Nanobody side chains against an Emiliania huxleyi RING-type E3 ubiquitin transferase

The chemical problem at this site is how to cover a patch of leucine, proline, methionine and tryptophan while also accommodating the acidic residues, lysines and loop backbone around it. The target is a RING-type E3 ubiquitin transferase from Emiliania huxleyi, possibly a single domain of the protein, and the binder is a nanobody. All structures and changes in binding here come from calculation, and none from measurement.

Target sequence: PELLEQLQCPLSLDFMKDPVMAASGQTYERAAIEKWLAMGKRTDPMSGQQLEHTDLVPNVLVRSL

Starting nanobody: QVKLQQSGGGLVQPGGSLRLSCAASESFRSTDSLGWYRQAPGNQRELVATIYPLDATMYADSVKGRFTISRDNAKNTVYLQMNNLEPGDTAVYYCNLIRTLPGGRWRLYWGQGTQVTVSS

Co-folded model of the target and the binder:
Amino acid sequence: PELLEQLQCPLSLDFMKDPVMAASGQTYERAAIEKWLAMGKRTDPMSGQQLEHTDLVPNVLVRSL
Amino acid sequence: QVKLQQSGGGLVQPGGSLRLSCAASESFRSTDSLGWYRQAPGNQRELVATIYPLDATMYADSVKGRFTISRDNAKNTVYLQMNNLEPGDTAVYYCNLIRTLPGGRWRLYWGQGTQVTVSS
Repeated sequence: PELLEQLQCPLSLDFMKDPVMAASGQTYERAAIEKWLAMGKRTDPMSGQQLEHTDLVPNVLVRSL
Repeated sequence: QVKLQQSGGGLVQPGGSLRLSCAASESFRSTDSLGWYRQAPGNQRELVATIYPLDATMYADSVKGRFTISRDNAKNTVYLQMNNLEPGDTAVYYCNLIRTLPGGRWRLYWGQGTQVTVSS
């Protein structure tokens, strides 16, 4: 039950098709976090933590689920 | 469990305004995100507006400049001020709260929904 919720993106609330990990360690749908960053924001949306970088790394574990 | 109680919907003419309210059963935490979503018949639910931690906001392009999300921490309430309403804004509106927990986990809570109808 809790695992199934974590397959949803907390920004889009949709099932993630292209899950990526931000510098904070939080996983998002690529399009959702890219929109956030494109607005010039440099914090993690869900925690407010300052991001050390804006690189996004595919989360292959979440993708394989 | 956080319960969310909505109020403020109704019928309004095009160009009109409404304010939606969503009261939480407990105080907001600094790691809470508060949002409004809407769903018209036959459509998927879509984001309207969200306040993220540190009061960062996002709006759907279709409502930007017309809708404003805000909150009152003393009343545990989040609001959606909707101005210049159009028939395309007709939908059931839902508030939600996402509480971020240690370890990257999170919980999602929804309000019960309120109907907004924009019709002449």

Residues are numbered sequentially along each chain, without an antibody numbering scheme. Replacements are always in the binder. Each mutant is made from and compared with the template, the best design so far.

In the starting model, the binder's CDR2 lies against target L11, W36, M39 and the P45 to G48 loop. CDR3 reaches target M46 and the stretch from E2 to L13, while framework Y37 and W110 rest on target L13.

1. The W106->N mutant is predicted to underperform the template by a wide margin. In CDR3, W106 lies against target E5, Q8, C9 and P10, and its backbone hydrogen-bonds to target Q6. With asparagine there, no reliable bound arrangement emerges. A small polar amide presumably cannot cover the surface that the broad indole ring does.

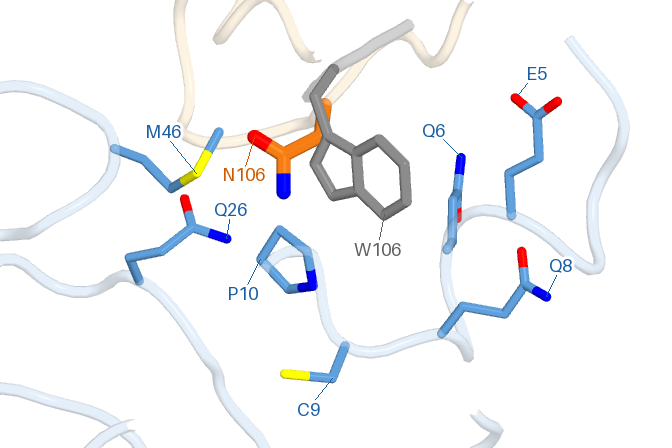
W106->N beside target E5, Q6, Q8, C9 and P10, with the old side chain gray, the new one orange and target residues blue. In every panel, a dashed line is a polar contact in that particular model; the text goes by what most predictions agree on, which may be fewer bonds.

2. Y52->P + T57->N is predicted to be unfavorable for binding. The CDR2 tyrosine spans target L11, W36, P45 and M46, whereas proline reaches only W36. Position 57 goes from grazing target M39 and K41 to having no lasting contact. Binder D55 gains a salt bridge to target K41 and a hydrogen bond to T43, and binder W106 reaches target M46, without making up the loss. Reduced coverage at 52 is a plausible cause, though the two replacements are not separated.

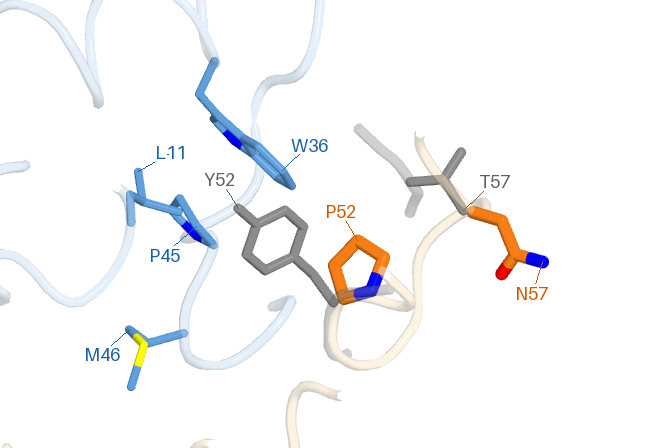
Y52->P + T57->N with target L11, W36, P45 and M46.

3. What R105->Y does, in the model, is leave binding about as it was. This CDR3 position gives up a salt bridge with target E2 and rests a ring against target Q6 instead. Either the exchange is even or the bridge is worth little, perhaps because binder R107 also pairs with E2. The template keeps R105.

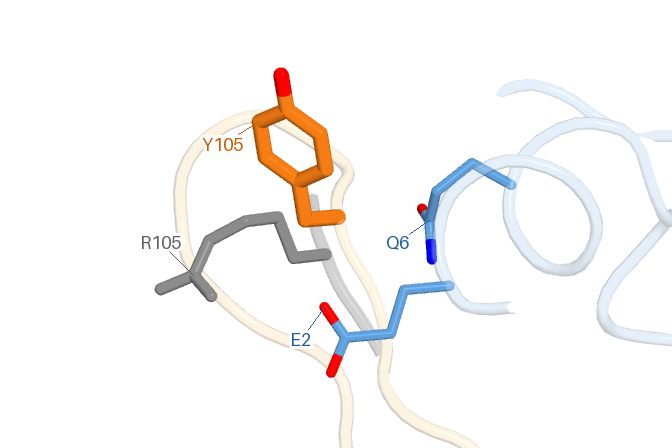
R105->Y with target E2 and Q6.

4. P53->F + M58->L + W106->N probably leaves the binder holding the target far less tightly, according to the prediction. In the template, CDR2 P53 touches target M46 and S47, and M58 touches target W36 and M39. The mutant has no dependable pose. W106->N is already this damaging alone, so little is learned about the other two replacements.

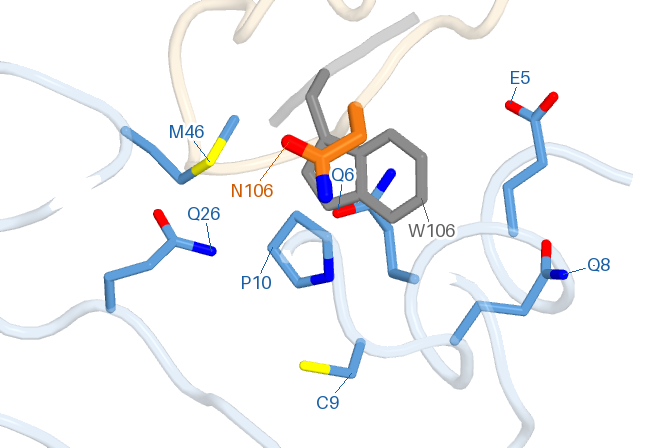
W106->N, laid onto the template's pose, with target E5, Q6, Q8, C9 and P10.

5. Mutant T31->N + I98->L + W106->F is predicted to be affinity-preserving. F106 keeps target E5, P10 and the backbone hydrogen bond to Q6, trading Q8 and C9 for packing against Q6 and M46. In CDR3, position 98 shifts from target M46 to P10, while CDR1 position 31 still only brushes M46. Binder Y52 gains a hydrogen bond to the target L11 backbone, and binder T100 loses one to the M46 backbone. A flat, nonpolar ring appears able to stand in for tryptophan, at least in this combination. The template is unchanged.

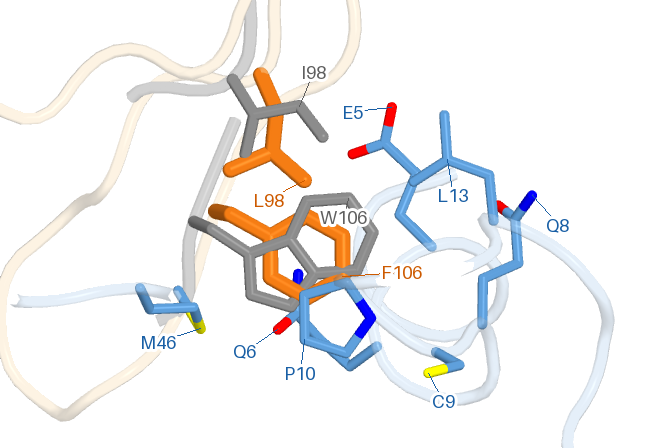
W106->F and I98->L with target E5, Q6, P10 and M46.

6. The P53->M + W106->H change seems to hurt predicted binding badly. No convincing complex is found. Histidine is aromatic but smaller and more polar than tryptophan, and methionine removes proline's constraint on CDR2 beside target M46 and S47. Either could contribute.

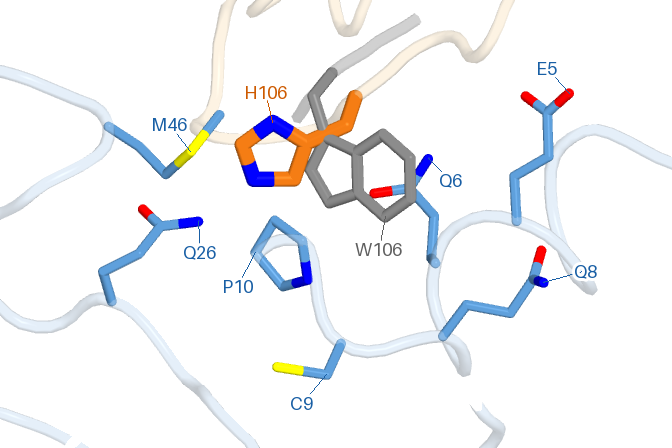
W106->H with target E5, Q6, Q8, C9 and P10.

7. The S33->M mutant's predicted binding parallels the template's. The CDR1 serine hardly reaches target M46, while methionine packs against both L11 and M46. Binder W106 also gains target M46, but T100 loses its hydrogen bond to that residue's backbone. There is apparently room for a nonpolar side chain at 33, though this one brings no net gain and is not kept.

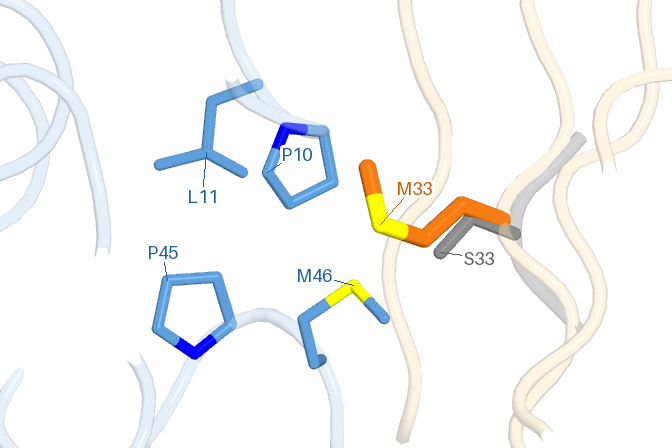
S33->M with target P10, L11, P45 and M46.

8. T31->N + L54->Q is computed to be favorable for binding and becomes the template. Position 31 still skims target M46, and CDR2 position 54 still lies on target G48, so the contacts do not explain the gain. Glutamine may suit the exposed backbone of a glycine better than leucine does, but neither replacement is tested alone.

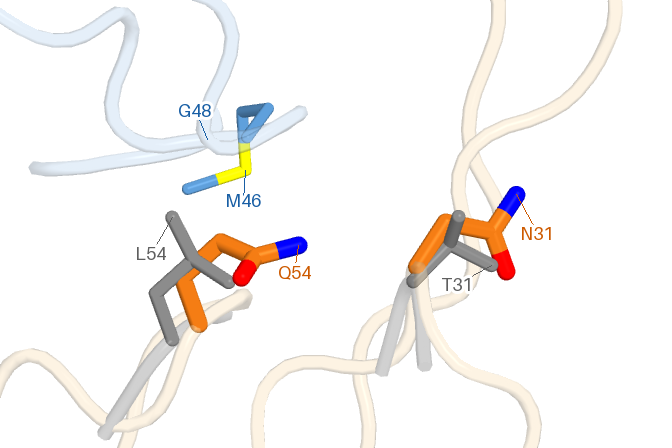
L54->Q + T31->N with target M46 and G48.

9. In essence, T100->I reduces predicted binding. The CDR3 threonine hydrogen-bonds to the backbone of target M46, where isoleucine can only pack. Binder G104 also loses its backbone hydrogen bond to target Q26. Mutants 5 and 7 lose the T100 bond without a net penalty, so the larger side chain may be unsettling CDR3 beyond simply removing a hydroxyl.

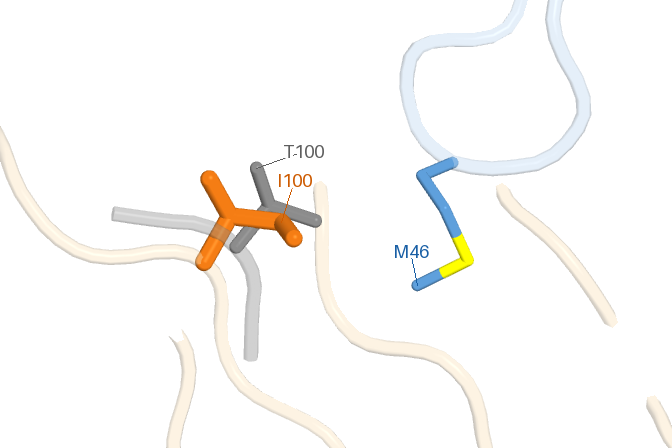
T100->I with target M46.

10. S33->D + W106->E is expected to leave the binder binding far less tightly. In the current template, W106 covers target E5, Q8, C9, P10 and L13, and the mutant settles into no reliable pose. One new carboxylate would face target M46, and the other a partly nonpolar surface that already carries E5. Both look costly, and their effects cannot be separated here.

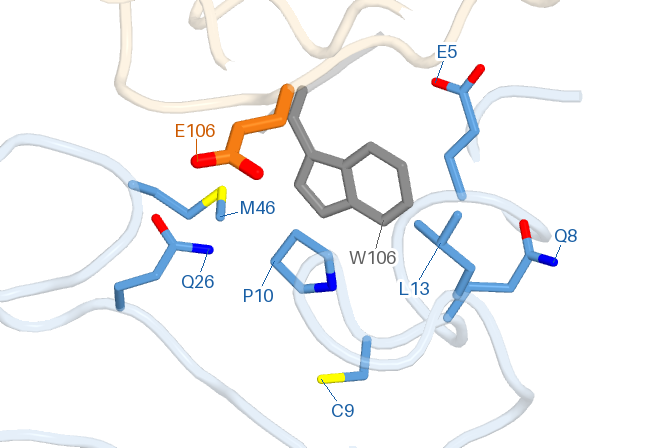
W106->E, laid onto the template's pose, with target E5, Q8, C9, P10 and L13.

11. Mutant N96->L + G104->Q + W106->R is predicted to be strongly affinity-lowering. All three positions are in CDR3. In the template, N96 is at the fringe of target L13 and G104 bonds through its backbone to target Q26, but the mutant's placement is uncertain. Arginine might be expected to suit target E5, yet nothing suggests that its charge makes up for the ring. The other replacements may share the blame.

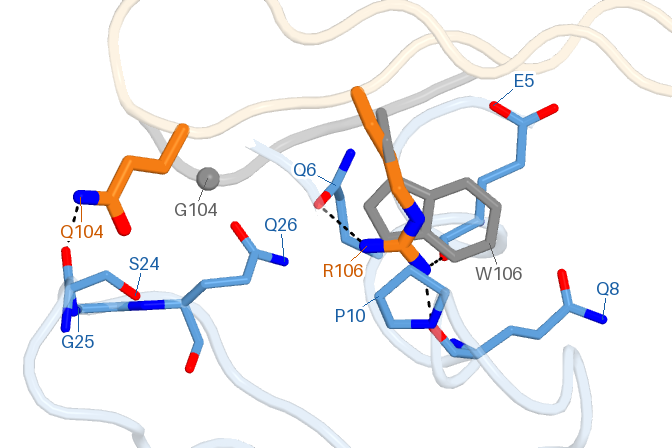
W106->R and G104->Q with target E5, Q8, P10, S24, G25 and Q26.

12. The W106->I change appears to do great harm to modelled binding. Isoleucine retains only target P10, giving up E5, Q8, C9 and L13. Binder I98 picks up target L13, and T100 loses its bond to the M46 backbone. This single replacement suggests that hydrophobicity is insufficient at 106 and that a broad, flat shape matters too.

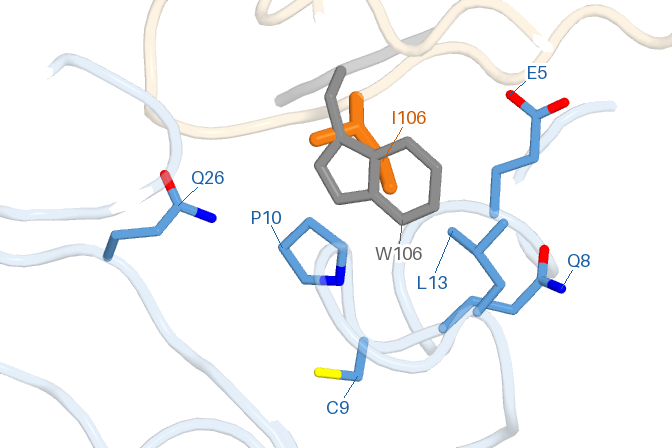
W106->I with target E5, Q8, C9, P10 and L13.

13. The M58->Y + W106->Y mutant is predicted to fall far short of the template. It yields no trustworthy pose, although tyrosine closely resembles the phenylalanine tolerated in mutant 5. The added hydroxyl may be poorly accommodated at 106, or a rigid ring at 58 may fit target W36 and M39 less well than flexible methionine.

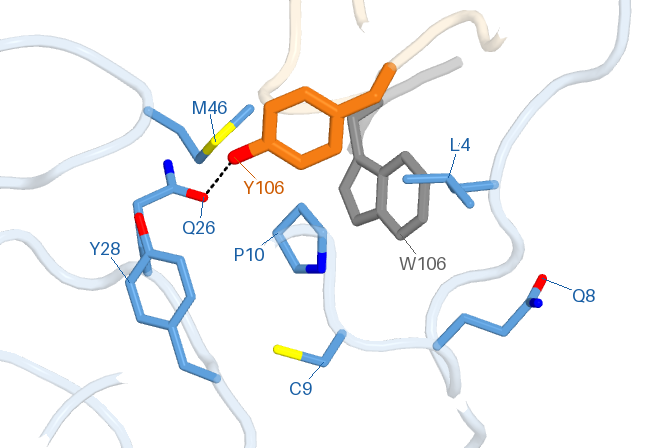
W106->Y with target Q8, C9, P10, Q26 and M46.

14. Y52->H is favorable for predicted binding and is carried forward as the template. Histidine keeps target L11, W36 and P45 while releasing M46, and binder M58 gains target L11 and K35. The smaller ring may let CDR2 settle more closely while retaining coverage that proline loses in mutant 2.

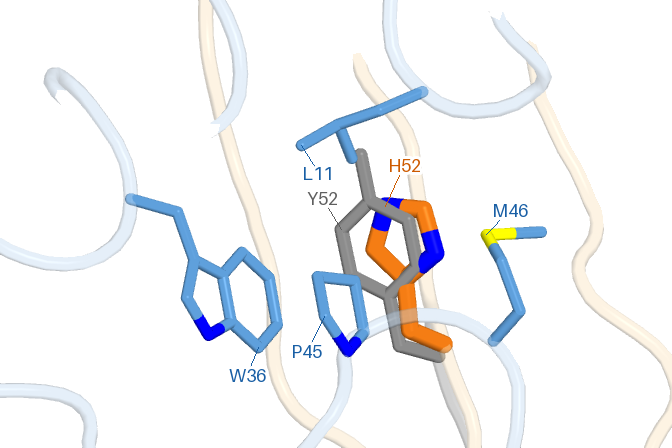
Y52->H with target L11, W36, P45 and M46.

15. The computed effect of H52->F + Q54->S + A56->I is to reduce binding. F52 regains target M46, and I56 adds target K41 to its contact with W36. However, Q54 hydrogen-bonds to the target G48 backbone in this template, and serine only grazes W36 and T43. Binder M58 loses target L11 and K35, and T100 loses its backbone partner at M46. The M58 losses fit the idea that a compact ring suits 52, but any of the three replacements could be responsible.

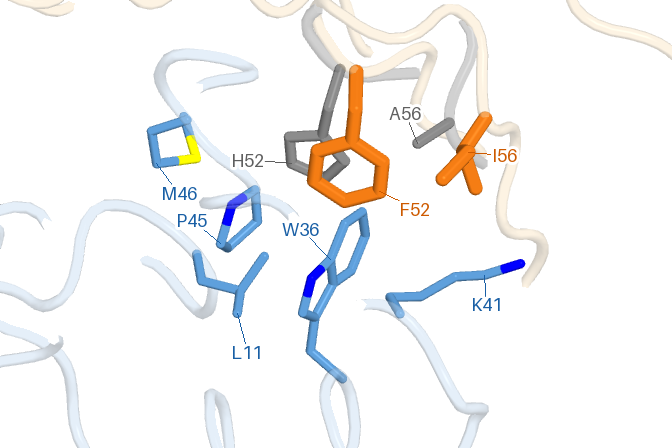
H52->F and A56->I with target L11, W36, K41, P45 and M46.

16. By prediction, N31->E + I98->M + W106->H leaves the binder attached much less tightly. H106 touches only target M46, abandoning E5, Q8, P10 and L13. M98 keeps target M46 and swaps L13 for P10, and E31 stays peripheral. Binder T100 and G104 both lose their hydrogen bonds. New links from binder Y37 to the target L11 backbone and from binder D61 to target K35 do not compensate. Lost coverage at 106 is the likeliest cause, by analogy with mutant 12.

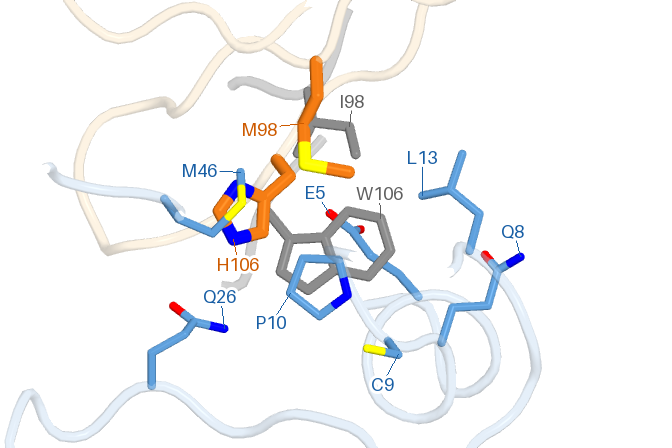
W106->H and I98->M with target E5, Q8, P10, L13 and M46.

17. Mutant S33->D is classed as severely affinity-lowering in the prediction. Serine makes only glancing contact with target P45 and M46, yet aspartate leaves no credible pose. Since methionine is tolerated here, the likely problem is a charge stripped of water against nonpolar side chains. This also means that mutant 10 cannot be blamed on position 106 alone.

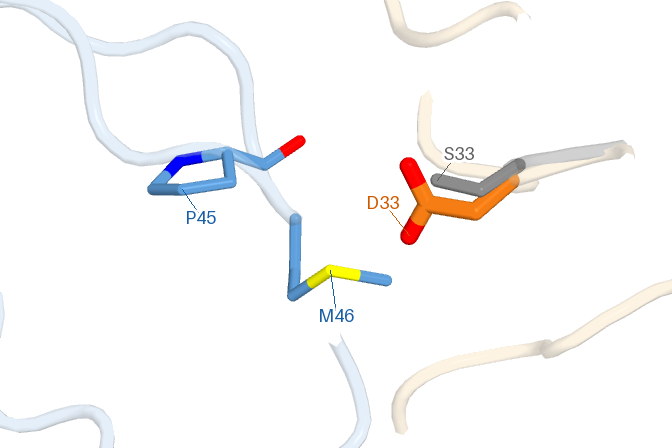
S33->D, laid onto the template's pose, with target P45 and M46.

18. The S33->P + G104->Y + L108->V change seems to help predicted binding, and it becomes the template. P33 packs against target M46. Y104 keeps the backbone bond to target Q26, lays its ring on G25 and Q26, and hydrogen-bonds to the S24 backbone. In CDR3, V108 gives up target L13 and bonds through its backbone to target E5. Binder Y37 gains the target L11 backbone, P53 gains G48 and D61 pairs with K35, while the T100 bond is lost. The tyrosine's new surface is an appealing explanation, but credit belongs to the set.

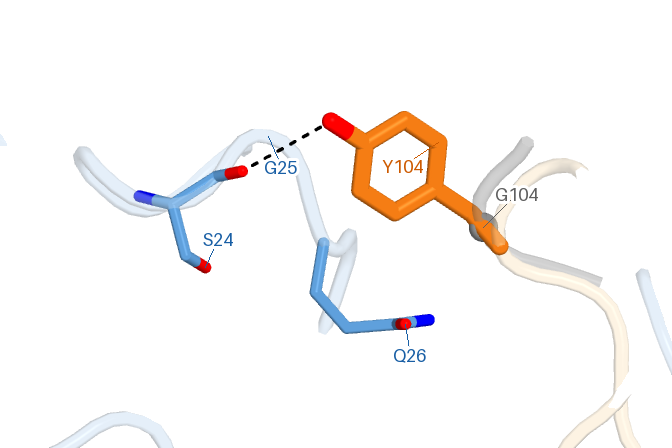
G104->Y with target S24, G25 and Q26.

19. The I98->L + T100->S mutant is predicted to bind on a par with the template. Leucine packs on target M46 as isoleucine does, and position 100 is marginal to M46 before and after. Binder R107 loses its packing and salt bridge with target E2, while R105 gains target P1. These conservative replacements appear tolerated but are not adopted.

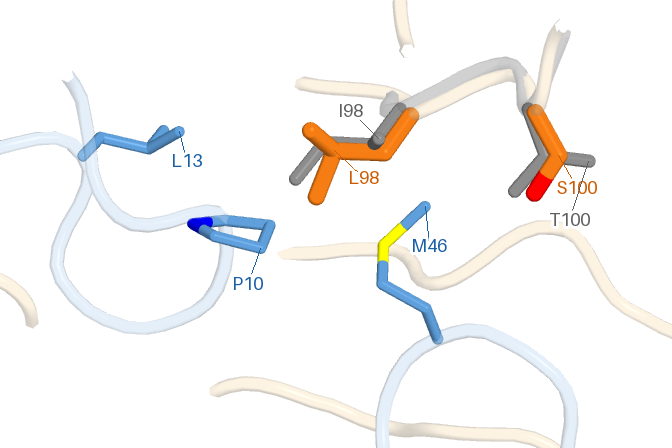
I98->L + T100->S with target P10, L13 and M46.

The best design overall is mutant 18, which carries T31->N + S33->P + Y52->H + L54->Q + G104->Y + L108->V relative to the start. Its predicted binding is far better than the starting nanobody's, although the modelled interface is only moderately confident.

Final sequence: QVKLQQSGGGLVQPGGSLRLSCAASESFRSNDPLGWYRQAPGNQRELVATIHPQDATMYADSVKGRFTISRDNAKNTVYLQMNNLEPGDTAVYYCNLIRTLPGYRWRVYWGQGTQVTVSS

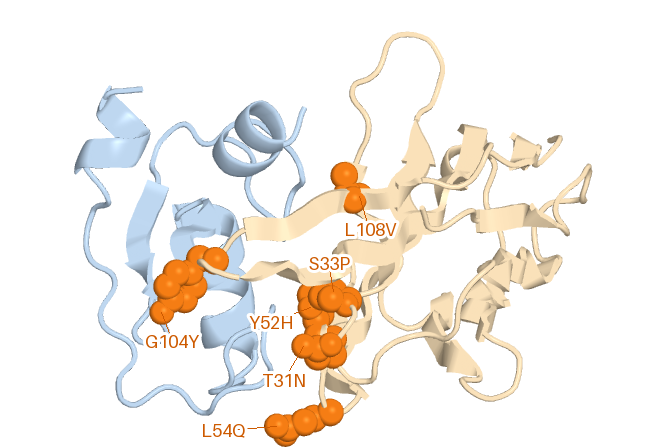
The final complex, with the target pale blue, the binder pale orange and side chains that differ from the start as orange spheres.

The predictions favor, above all, a broad and largely nonpolar ring at binder position 106, lying across target E5, Q8, C9, P10, L13 and M46. Tryptophan serves, and phenylalanine is tolerated in one combination. Asparagine and isoleucine each fare very poorly alone, as do all mutants carrying histidine, glutamate, arginine or tyrosine there, although those have accompanying replacements.

Around target W36 and the P45 to G48 loop, the models prefer a compact histidine ring at binder 52, which in the final design also hydrogen-bonds to the target P45 backbone. Binder P33, P53 and I98 surround target M46 with nonpolar surface, and M58 covers target K35, W36 and M39. Glutamine at 54 and tyrosine at 104 offer hydrogen bonds to target backbone at G48 and S24, though each arrives with other replacements.

Framework Y37 and W110 cover target L13. Binder R105 and R107 meet the target's acidic helix, and D61 meets target K35, although individual bridges to E2 appear dispensable. The predictions argue against a negative charge at 33, a bulkier hydrophobe such as isoleucine at 100, and any replacement that gives up the broad ring at 106.